Substitutions in a nanobody against a Sphingobacterium transcriptional repressor

The binder covers a mostly helical face of its target, together with neighbouring strands and loops, where aromatic side chains lie among acidic and basic ones. The target is a transcriptional repressor from Sphingobacterium, possibly a single domain of it, and the binder is a 125-residue nanobody. All structures here are computer models, and every effect on binding is predicted from them rather than measured.

Target sequence: MNMEILIASLTSHGHRVTTQRVHIMKHLWQKNIISNIDDLYVELRTKQLVSWATVYSTIKLLCQLGWLQLHGSEAGDKYYSWIKK

Starting nanobody: DVQLVESGGGLVNPGGSLRLSCAASGRTFSRYPYGWFRQAPGKEREFVVAIPPAGFTEDAVSLEGRFTISRDNAKNTVYLQINSLRPEDTAVYYCASDSDRPSSGDGIEDLFDYWGQGTLVTVSS

The two are predicted to dock like this:
Amino acid sequence: MNMEILIASLTSHGHRVTTQRVHIMKHLWQKNIISNIDDLYVELRTKQLVSWATVYSTIKLLCQLGWLQLHGSEAGDKYYSWIKK
Amino acid sequence: DVQLVESGGGLVNPGGSLRLSCAASGRTFSRYPYGWFRQAPGKEREFVVAIPPAGFTEDAVSLEGRFTISRDNAKNTVYLQINSLRPEDTAVYYCASDSDRPSSGDGIEDLFDYWGQGTLVTVSS
Repeated sequence: MNMEILIASLTSHGHRVTTQRVHIMKHLWQKNIISNIDDLYVELRTKQLVSWATVYSTIKLLCQLGWLQLHGSEAGDKYYSWIKK
Repeated sequence: DVQLVESGGGLVNPGGSLRLSCAASGRTFSRYPYGWFRQAPGKEREFVVAIPPAGFTEDAVSLEGRFTISRDNAKNTVYLQINSLRPEDTAVYYCASDSDRPSSGDGIEDLFDYWGQGTLVTVSS
């Protein structure tokens, strides 16, 4: 899978693409469903120094740019899935 | 609807301590990060500290560890412990939380879309 398309999507919309953000996106790309952002952060932190705020902001940004879609509600269960992969 | 209600503010002496509470409702509390911000008179609102579900906190560097955030998932409540209070800590303190809305911001401040009404802390001089 080519991360260049994701990186181009972010940079074309004026967003910074740091080494940390690339690691987060690569990890997300390996998942079909993202059901718990905090579990994702804990997994990432065992391998790389990452900020939990950057994990949250990256997911929100991928939703903004039309890569991820949120299912569910704030009062219930929720998960994210890829719109395009 | 998500609601955040702060309490515990008041008048305190320098060097004292105060514990603020934030009761949250209208969501699955344990799945979201929460934070504290403050706004002193005539100043911009500033980030104090935040805590995600995993409990790894992130603080404003300038506050020297005097501010400690914690959460109690059983009570749907976030706390701010303020120690060694100084007159410059006088401010309205706001509880804040992340939302599920998409966001294009890059900073920790940009994660927070839900806000309480605030609770006033006054440190006598």

Residues are numbered sequentially along each chain, not by an antibody scheme. Substitutions are always in the binder, and each trial is compared with the parent sequence, the best design up to that point.

Trial 1. S99D changes a CDR3 serine whose backbone hydrogen-bonds to target K60. Predicted binding is greatly reduced, and the substitution is dropped. The variant has no reliable docked position, so its contacts cannot be read. A third consecutive aspartate, between binder D98 and D100, may concentrate too much negative charge in this loop.

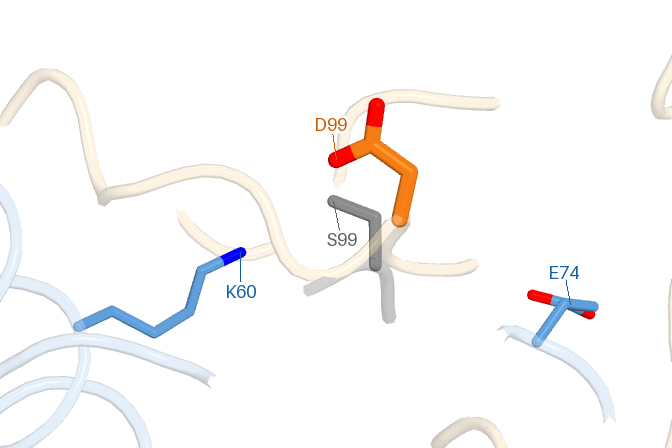
S99D with target K60 and E74; in the close-ups, the old side chain is gray, the new one orange and target residues blue. Only one of the repeated predictions is pictured each time, with dashes for its possible hydrogen bonds; the description keeps to bonds found in a majority of the models.

Trial 2. R101L replaces a CDR3 arginine that also reaches target K60 through a backbone hydrogen bond. Predicted binding is essentially unchanged, and the parent sequence stays. Leucine makes the same bond, which suggests that the arginine side chain adds little.

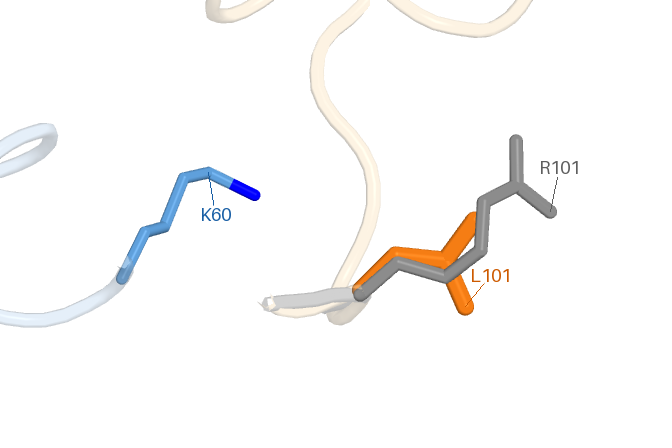
R101L beside target K60.

Trial 3. D98S removes a CDR3 carboxylate that forms a salt bridge with target K60. Predicted affinity stays about level, so the substitution is not adopted. Serine has no consistent target contact, but binder D113 now pairs with K60 and may compensate.

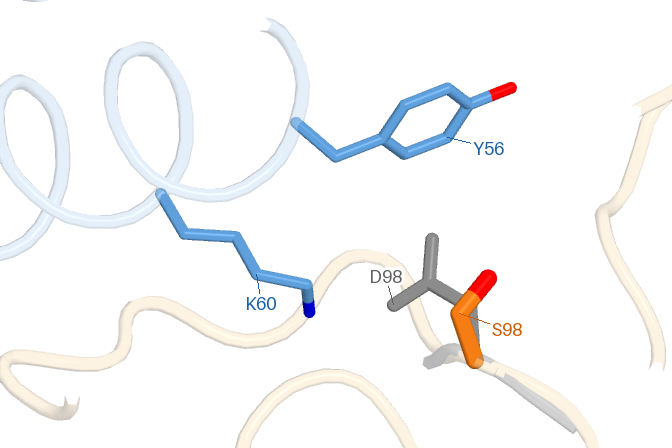
D98S with target Y56 and K60.

Trial 4. D106T, further along CDR3, replaces the salt-bridge partner of target R21. Predicted affinity is higher, and this variant becomes the parent sequence. Threonine only grazes target R21 and S57, and binder T28 loses a hydrogen bond to the backbone of target A75. The contacts do not explain the gain, though the salt bridge appears dispensable.

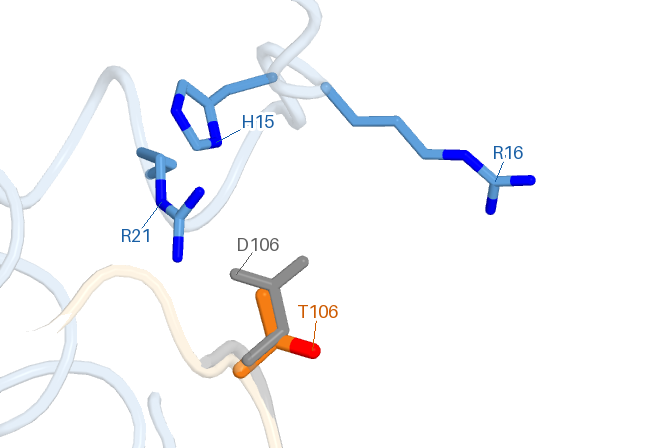
D106T with target H15, R16 and R21.

Trial 5. P52Y exchanges a CDR2 proline that rests against target W52. Predicted affinity is much lower, and the variant is discarded. Tyrosine still meets the tryptophan, and binder P53 joins it, but binder A50 loses that contact. In CDR1, T28 loses its backbone bond to target E74 and Y32 no longer lies against target K78. The large ring probably crowds the site and shifts the binder.

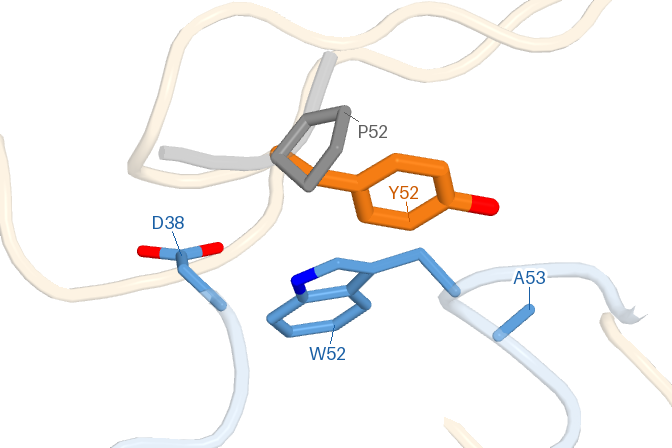
P52Y with target D38, W52 and A53.

Trial 6. R101E reverses the charge of the CDR3 residue whose backbone bonds to target K60. Predicted binding is reduced, so arginine stays. The backbone bond survives, leaving no contact change to explain the loss. Since leucine is tolerated, the likely cause is the added negative charge near binder D98 and D100, rather than the missing positive one.

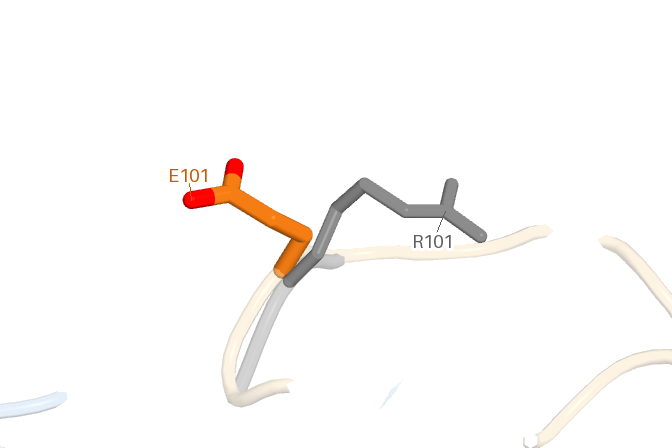
R101E, with no target residue close enough to be drawn.

Trial 7. P102D alters the CDR3 proline lying against target C63 and Q64. Predicted affinity is far lower, and the substitution is rejected. The model cannot place this binder with confidence. Proline may hold the loop in shape while supplying a nonpolar surface, and aspartate would do neither.

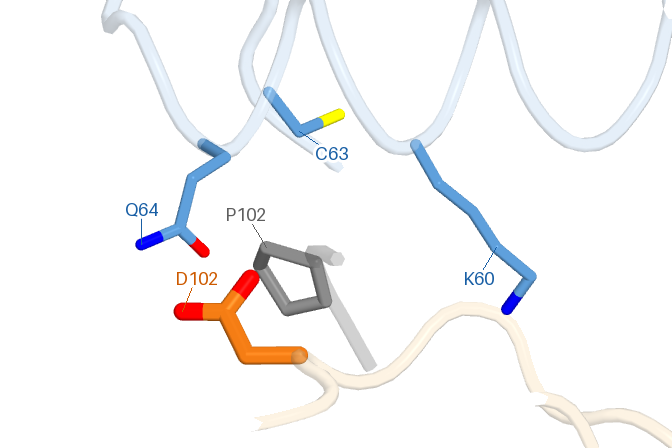
P102D laid onto the parent's pose, with target K60, C63 and Q64.

Trial 8. R31K and Y32S in CDR1 are combined with F56Y in CDR2. In the parent sequence, R31 forms a salt bridge with target D77 and bonds to the backbone of target G76. Y32 lies against target E74 and K78, hydrogen-bonding to the latter, while F56 contacts target Y41 and R45 and bonds through its backbone to target W52. Predicted binding is sharply reduced, and none is kept. K31 retains only the salt bridge, S32 has no lasting contact, and the binder's new Y56 just brushes target R45. Binder R27 and T28 also lose contacts with target E74. Both loops seem to loosen, but no one substitution can be blamed.

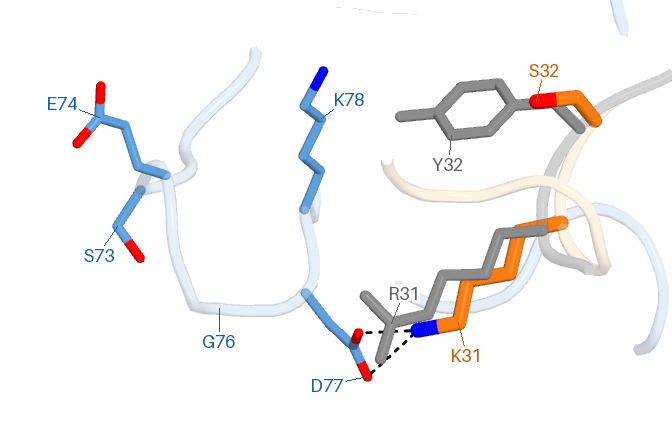
R31K and Y32S with target S73, E74, G76, D77 and K78.

Trial 9. D98S again removes the salt bridge to target K60, now in the parent sequence carrying T106. Predicted binding is about the same, and D98 remains. Serine again makes no stable contact, and this time no replacement bridge appears. The bridge from position 98 therefore seems to contribute little.

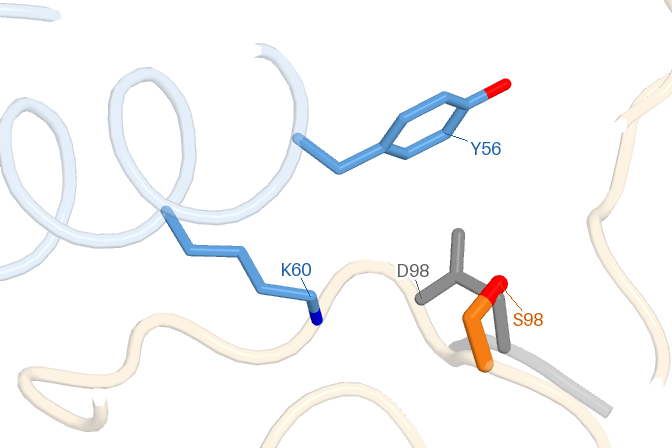
D98S in the T106 background, with target Y56 and K60.

Trial 10. P53K and A54Y in CDR2 accompany P102Q in CDR3. P53 and A54 both touch target D38, A54 also through a backbone hydrogen bond, and P102 meets target C63 and Q64. The result is a much lower predicted affinity, and the set is dropped. No dependable complex emerges. Removing two prolines while adding bulk could disturb both loops, although the effects cannot be separated.

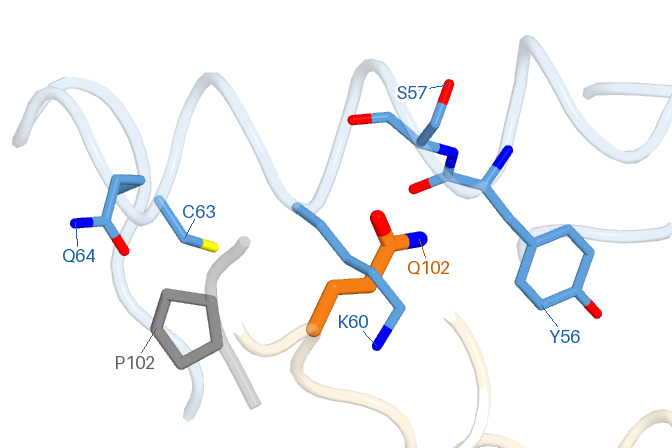
P102Q laid onto the parent's pose, with target Y56, S57, K60, C63 and Q64.

Trial 11. P52Y is tried with S103D and S104T in CDR3. P52 contacts target W52, S103 lies along target K60 with backbone-to-backbone bonds to K60 and L61, and S104 lightly touches target H15 and L61. Predicted binding is heavily reduced, leaving the parent sequence in place. The binding geometry is unresolved. P52Y alone causes a large loss, so this trial says little about the serines.

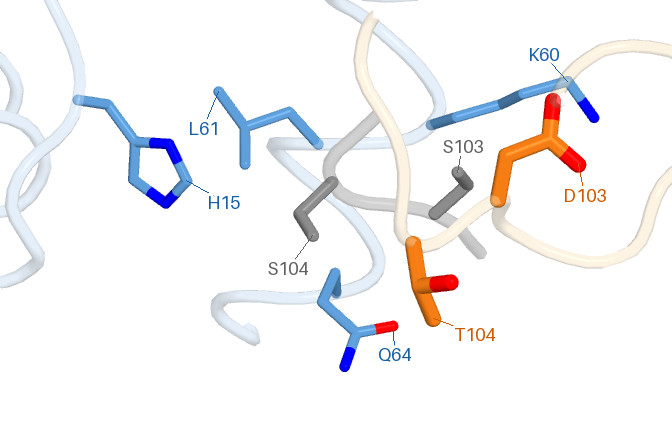
S103D and S104T laid onto the parent's pose, with target H15, K60, L61 and Q64.

Trial 12. A54V and F56W in CDR2 come with Y114T in CDR3. A54 touches and hydrogen-bonds to target D38, F56 contacts target Y41, R45 and W52, and Y114 lies against and bonds to target E74. Predicted affinity shows no clear change, and the set is not carried forward. V54 still touches D38 without the bond, the binder's W56 keeps only the backbone bond to target W52, and T114 makes no regular contact. Binder Y32 also stops resting on target K78. These contacts may be expendable, or the substitutions may offset one another.

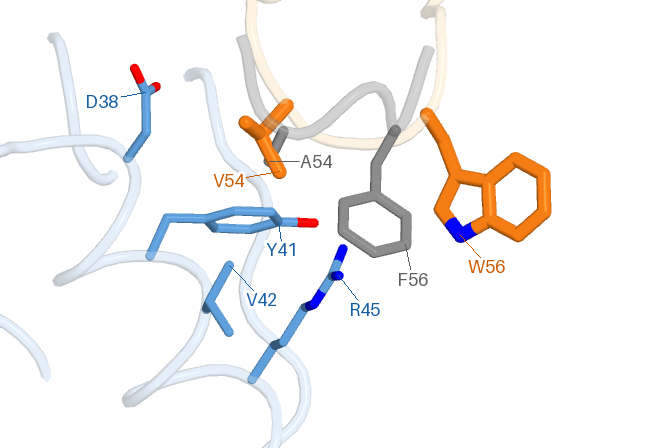
A54V and F56W with target D38, Y41, V42 and R45.

Trial 13. P33V in CDR1 joins D100N and T106I in CDR3. P33 sits against target W52 and Y56, and T106 skims target R21 and S57. D100 touches target L70 and forms a salt bridge with target K78, despite lying near the like-charged target E74. Predicted affinity is far lower, and all three are discarded. The modelled placement is too uncertain to interpret. Losing the proline's fit or the aspartate's charge is a plausible cause, but neither is isolated.

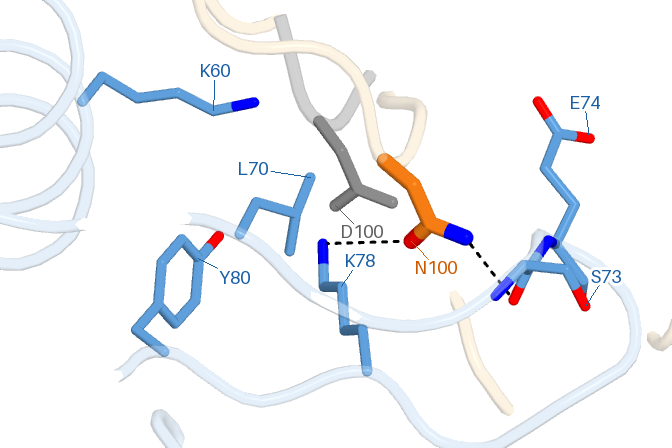
D100N with target K60, L70, S73, E74, K78 and Y80.

Trial 14. R27Y and R31Y in CDR1 are combined with P52M in CDR2. The arginines form salt bridges with target E74 and D77, respectively, and P52 touches target W52. Predicted binding is strongly reduced, so the parent sequence stands. Both tyrosines make only glancing contacts, and binder Y32 loses target K78. M52 still meets the tryptophan, but binder F56 loses its backbone bond to it, and a few new contacts elsewhere do not compensate. The acidic target loop may prefer basic partners, though bulk at binder position 52 could also be responsible.

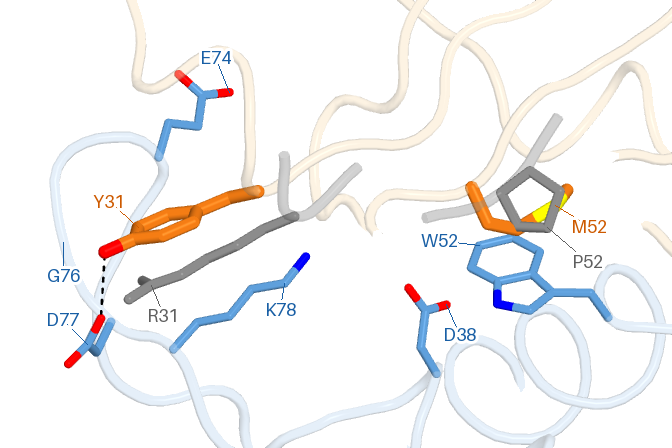
R31Y and P52M with target D38, W52, E74, G76, D77 and K78.

Trial 15. D100Y replaces the CDR3 aspartate that contacts target L70 and pairs with target K78 near E74. Predicted affinity is much lower, and aspartate is retained. Tyrosine reaches target I37, Y56 and K78 but cannot form the salt bridge. Binder R27, T28 and Y32 each lose a contact with target E74, although Y32 gains a bond to its backbone. The lost charge pair and a displaced CDR1 probably outweigh the new packing.

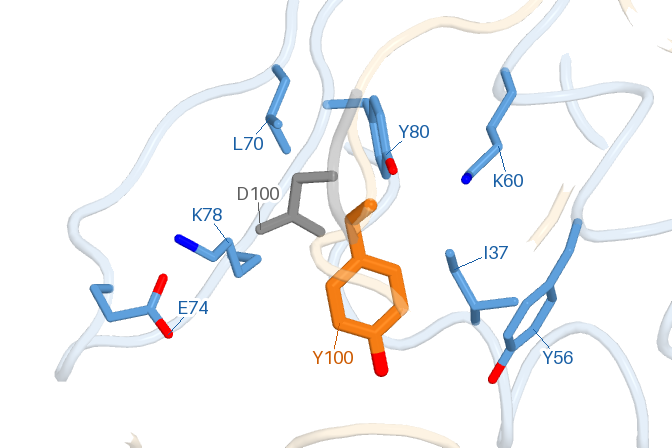
D100Y with target I37, Y56, K60, L70, E74, K78 and Y80.

Trial 16. Y32F removes the hydroxyl from the CDR1 tyrosine that lies against target E74 and K78 and hydrogen-bonds to K78. Predicted binding is reduced, and the substitution is set aside. Phenylalanine keeps the E74 contact but loses K78 entirely, while binder T28 regains its bond to target A75. The hydroxyl likely secures the ring beside the lysine.

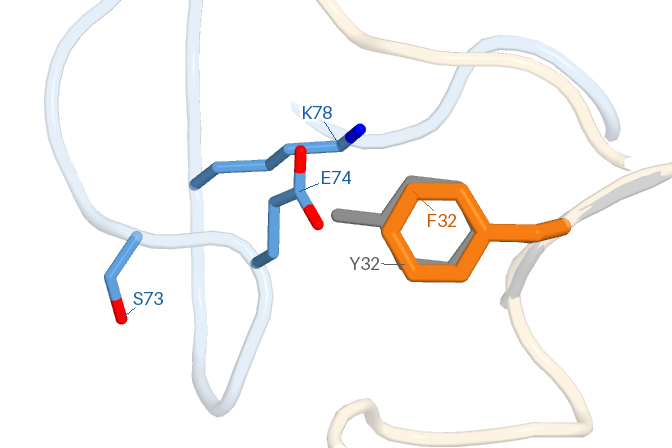
Y32F with target S73, E74 and K78.

Trial 17. S103R, I108L and Y114M all fall in CDR3. S103 bonds to the backbones of target K60 and L61, I108 contacts target W52 and A53, and Y114 bonds to target E74. Predicted affinity drops a long way, and none is adopted. R103 keeps the L61 bond but loses the one to K60 and brings a positive charge near that lysine. L108 preserves both contacts, M114 scarcely reaches E74, and binder P53 and A54 leave target D38. Repulsion at position 103 is a plausible contributor, though it is not tested alone.

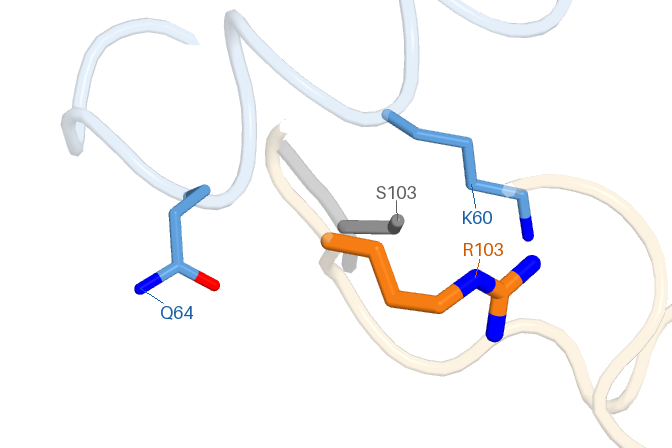
S103R with target K60 and Q64.

Trial 18. P52S changes the CDR2 proline against target W52 to serine. Predicted binding is improved, and the variant becomes the parent sequence. Serine keeps the tryptophan contact and adds a hydrogen bond to target D38. At target E74, binder R27 loses its salt bridge while binder T28 forms a rearranged set of hydrogen bonds. A small polar residue appears to fit where tyrosine, and perhaps methionine, is too large.

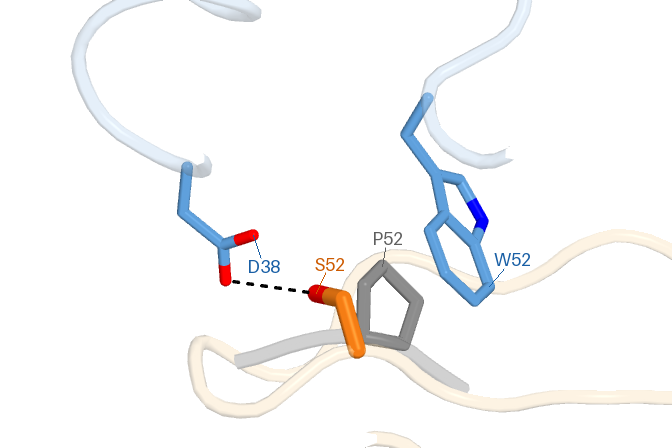
P52S with target D38 and W52.

Trial 19. T28K in CDR1 is combined with D98S and R101L in CDR3. T28 hydrogen-bonds to both the backbone and side chain of target E74, D98 pairs with target K60, and R101 bonds to K60 through its backbone. Predicted affinity is higher, and all three are kept. K28 retains one backbone bond to E74, L101 preserves the bond to K60, and S98 only brushes that lysine as binder D113 takes over the salt bridge. Binder I108 and L111 lose contact with target A53 and S57, respectively. Lysine may suit the acidic loop, but it forms no salt bridge. Although D98S and R101L are each neutral in earlier parents, the gain belongs to the combination.

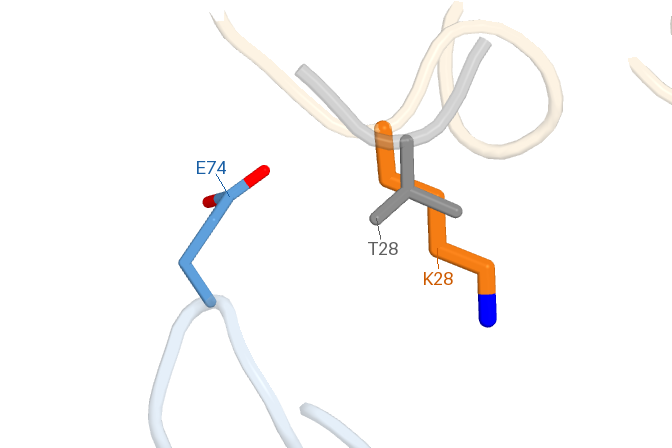
T28K beside target E74.

The best design overall carries T28K, P52S, D98S, R101L and D106T. Its predicted affinity is much higher than that of the starting nanobody, and its interface is modelled with confidence.

Final sequence: DVQLVESGGGLVNPGGSLRLSCAASGRKFSRYPYGWFRQAPGKEREFVVAISPAGFTEDAVSLEGRFTISRDNAKNTVYLQINSLRPEDTAVYYCASSSDLPSSGTGIEDLFDYWGQGTLVTVSS

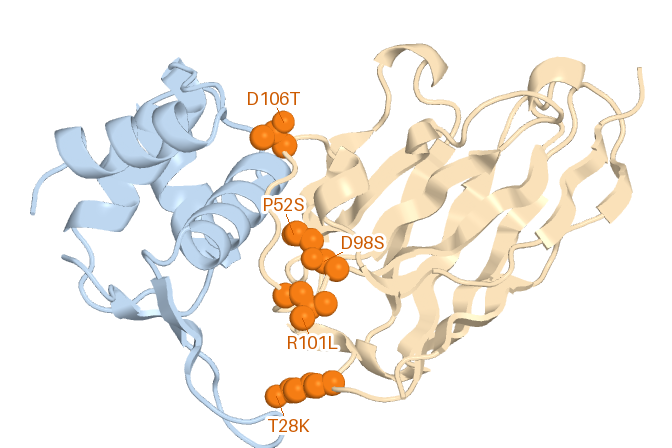
The final complex, with the target pale blue, the binder pale orange and the side chains that differ from the start as orange spheres.

The predictions favor a binder that holds three regions of this target. Around target W52, Y56 and D38, binder P33, A50, F56 and E58 supply close contacts, though none is tested alone. Position 52 does best with a small hydrogen-bonding side chain that can reach target D38, and bulk there is disfavored.

Along target K60 to Q64, CDR3 relies on backbone hydrogen bonds from positions 99, 101 and 103, with P102 and L111 providing nonpolar surface. Acidic substitutions at 99, 101 and 102 all lower predicted affinity, despite the nearby lysine. Position 101 accepts arginine or leucine, position 98 needs no charge, and threonine is preferred to aspartate at 106.

At the target loop from E74 to K78, the predictions favor the hydroxyl-bearing ring of Y32 and the compact carboxylate of D100, both engaging target K78, with the basic CDR1 residues retained near target E74. Avoid removing that hydroxyl or putting a large aromatic side chain at position 100.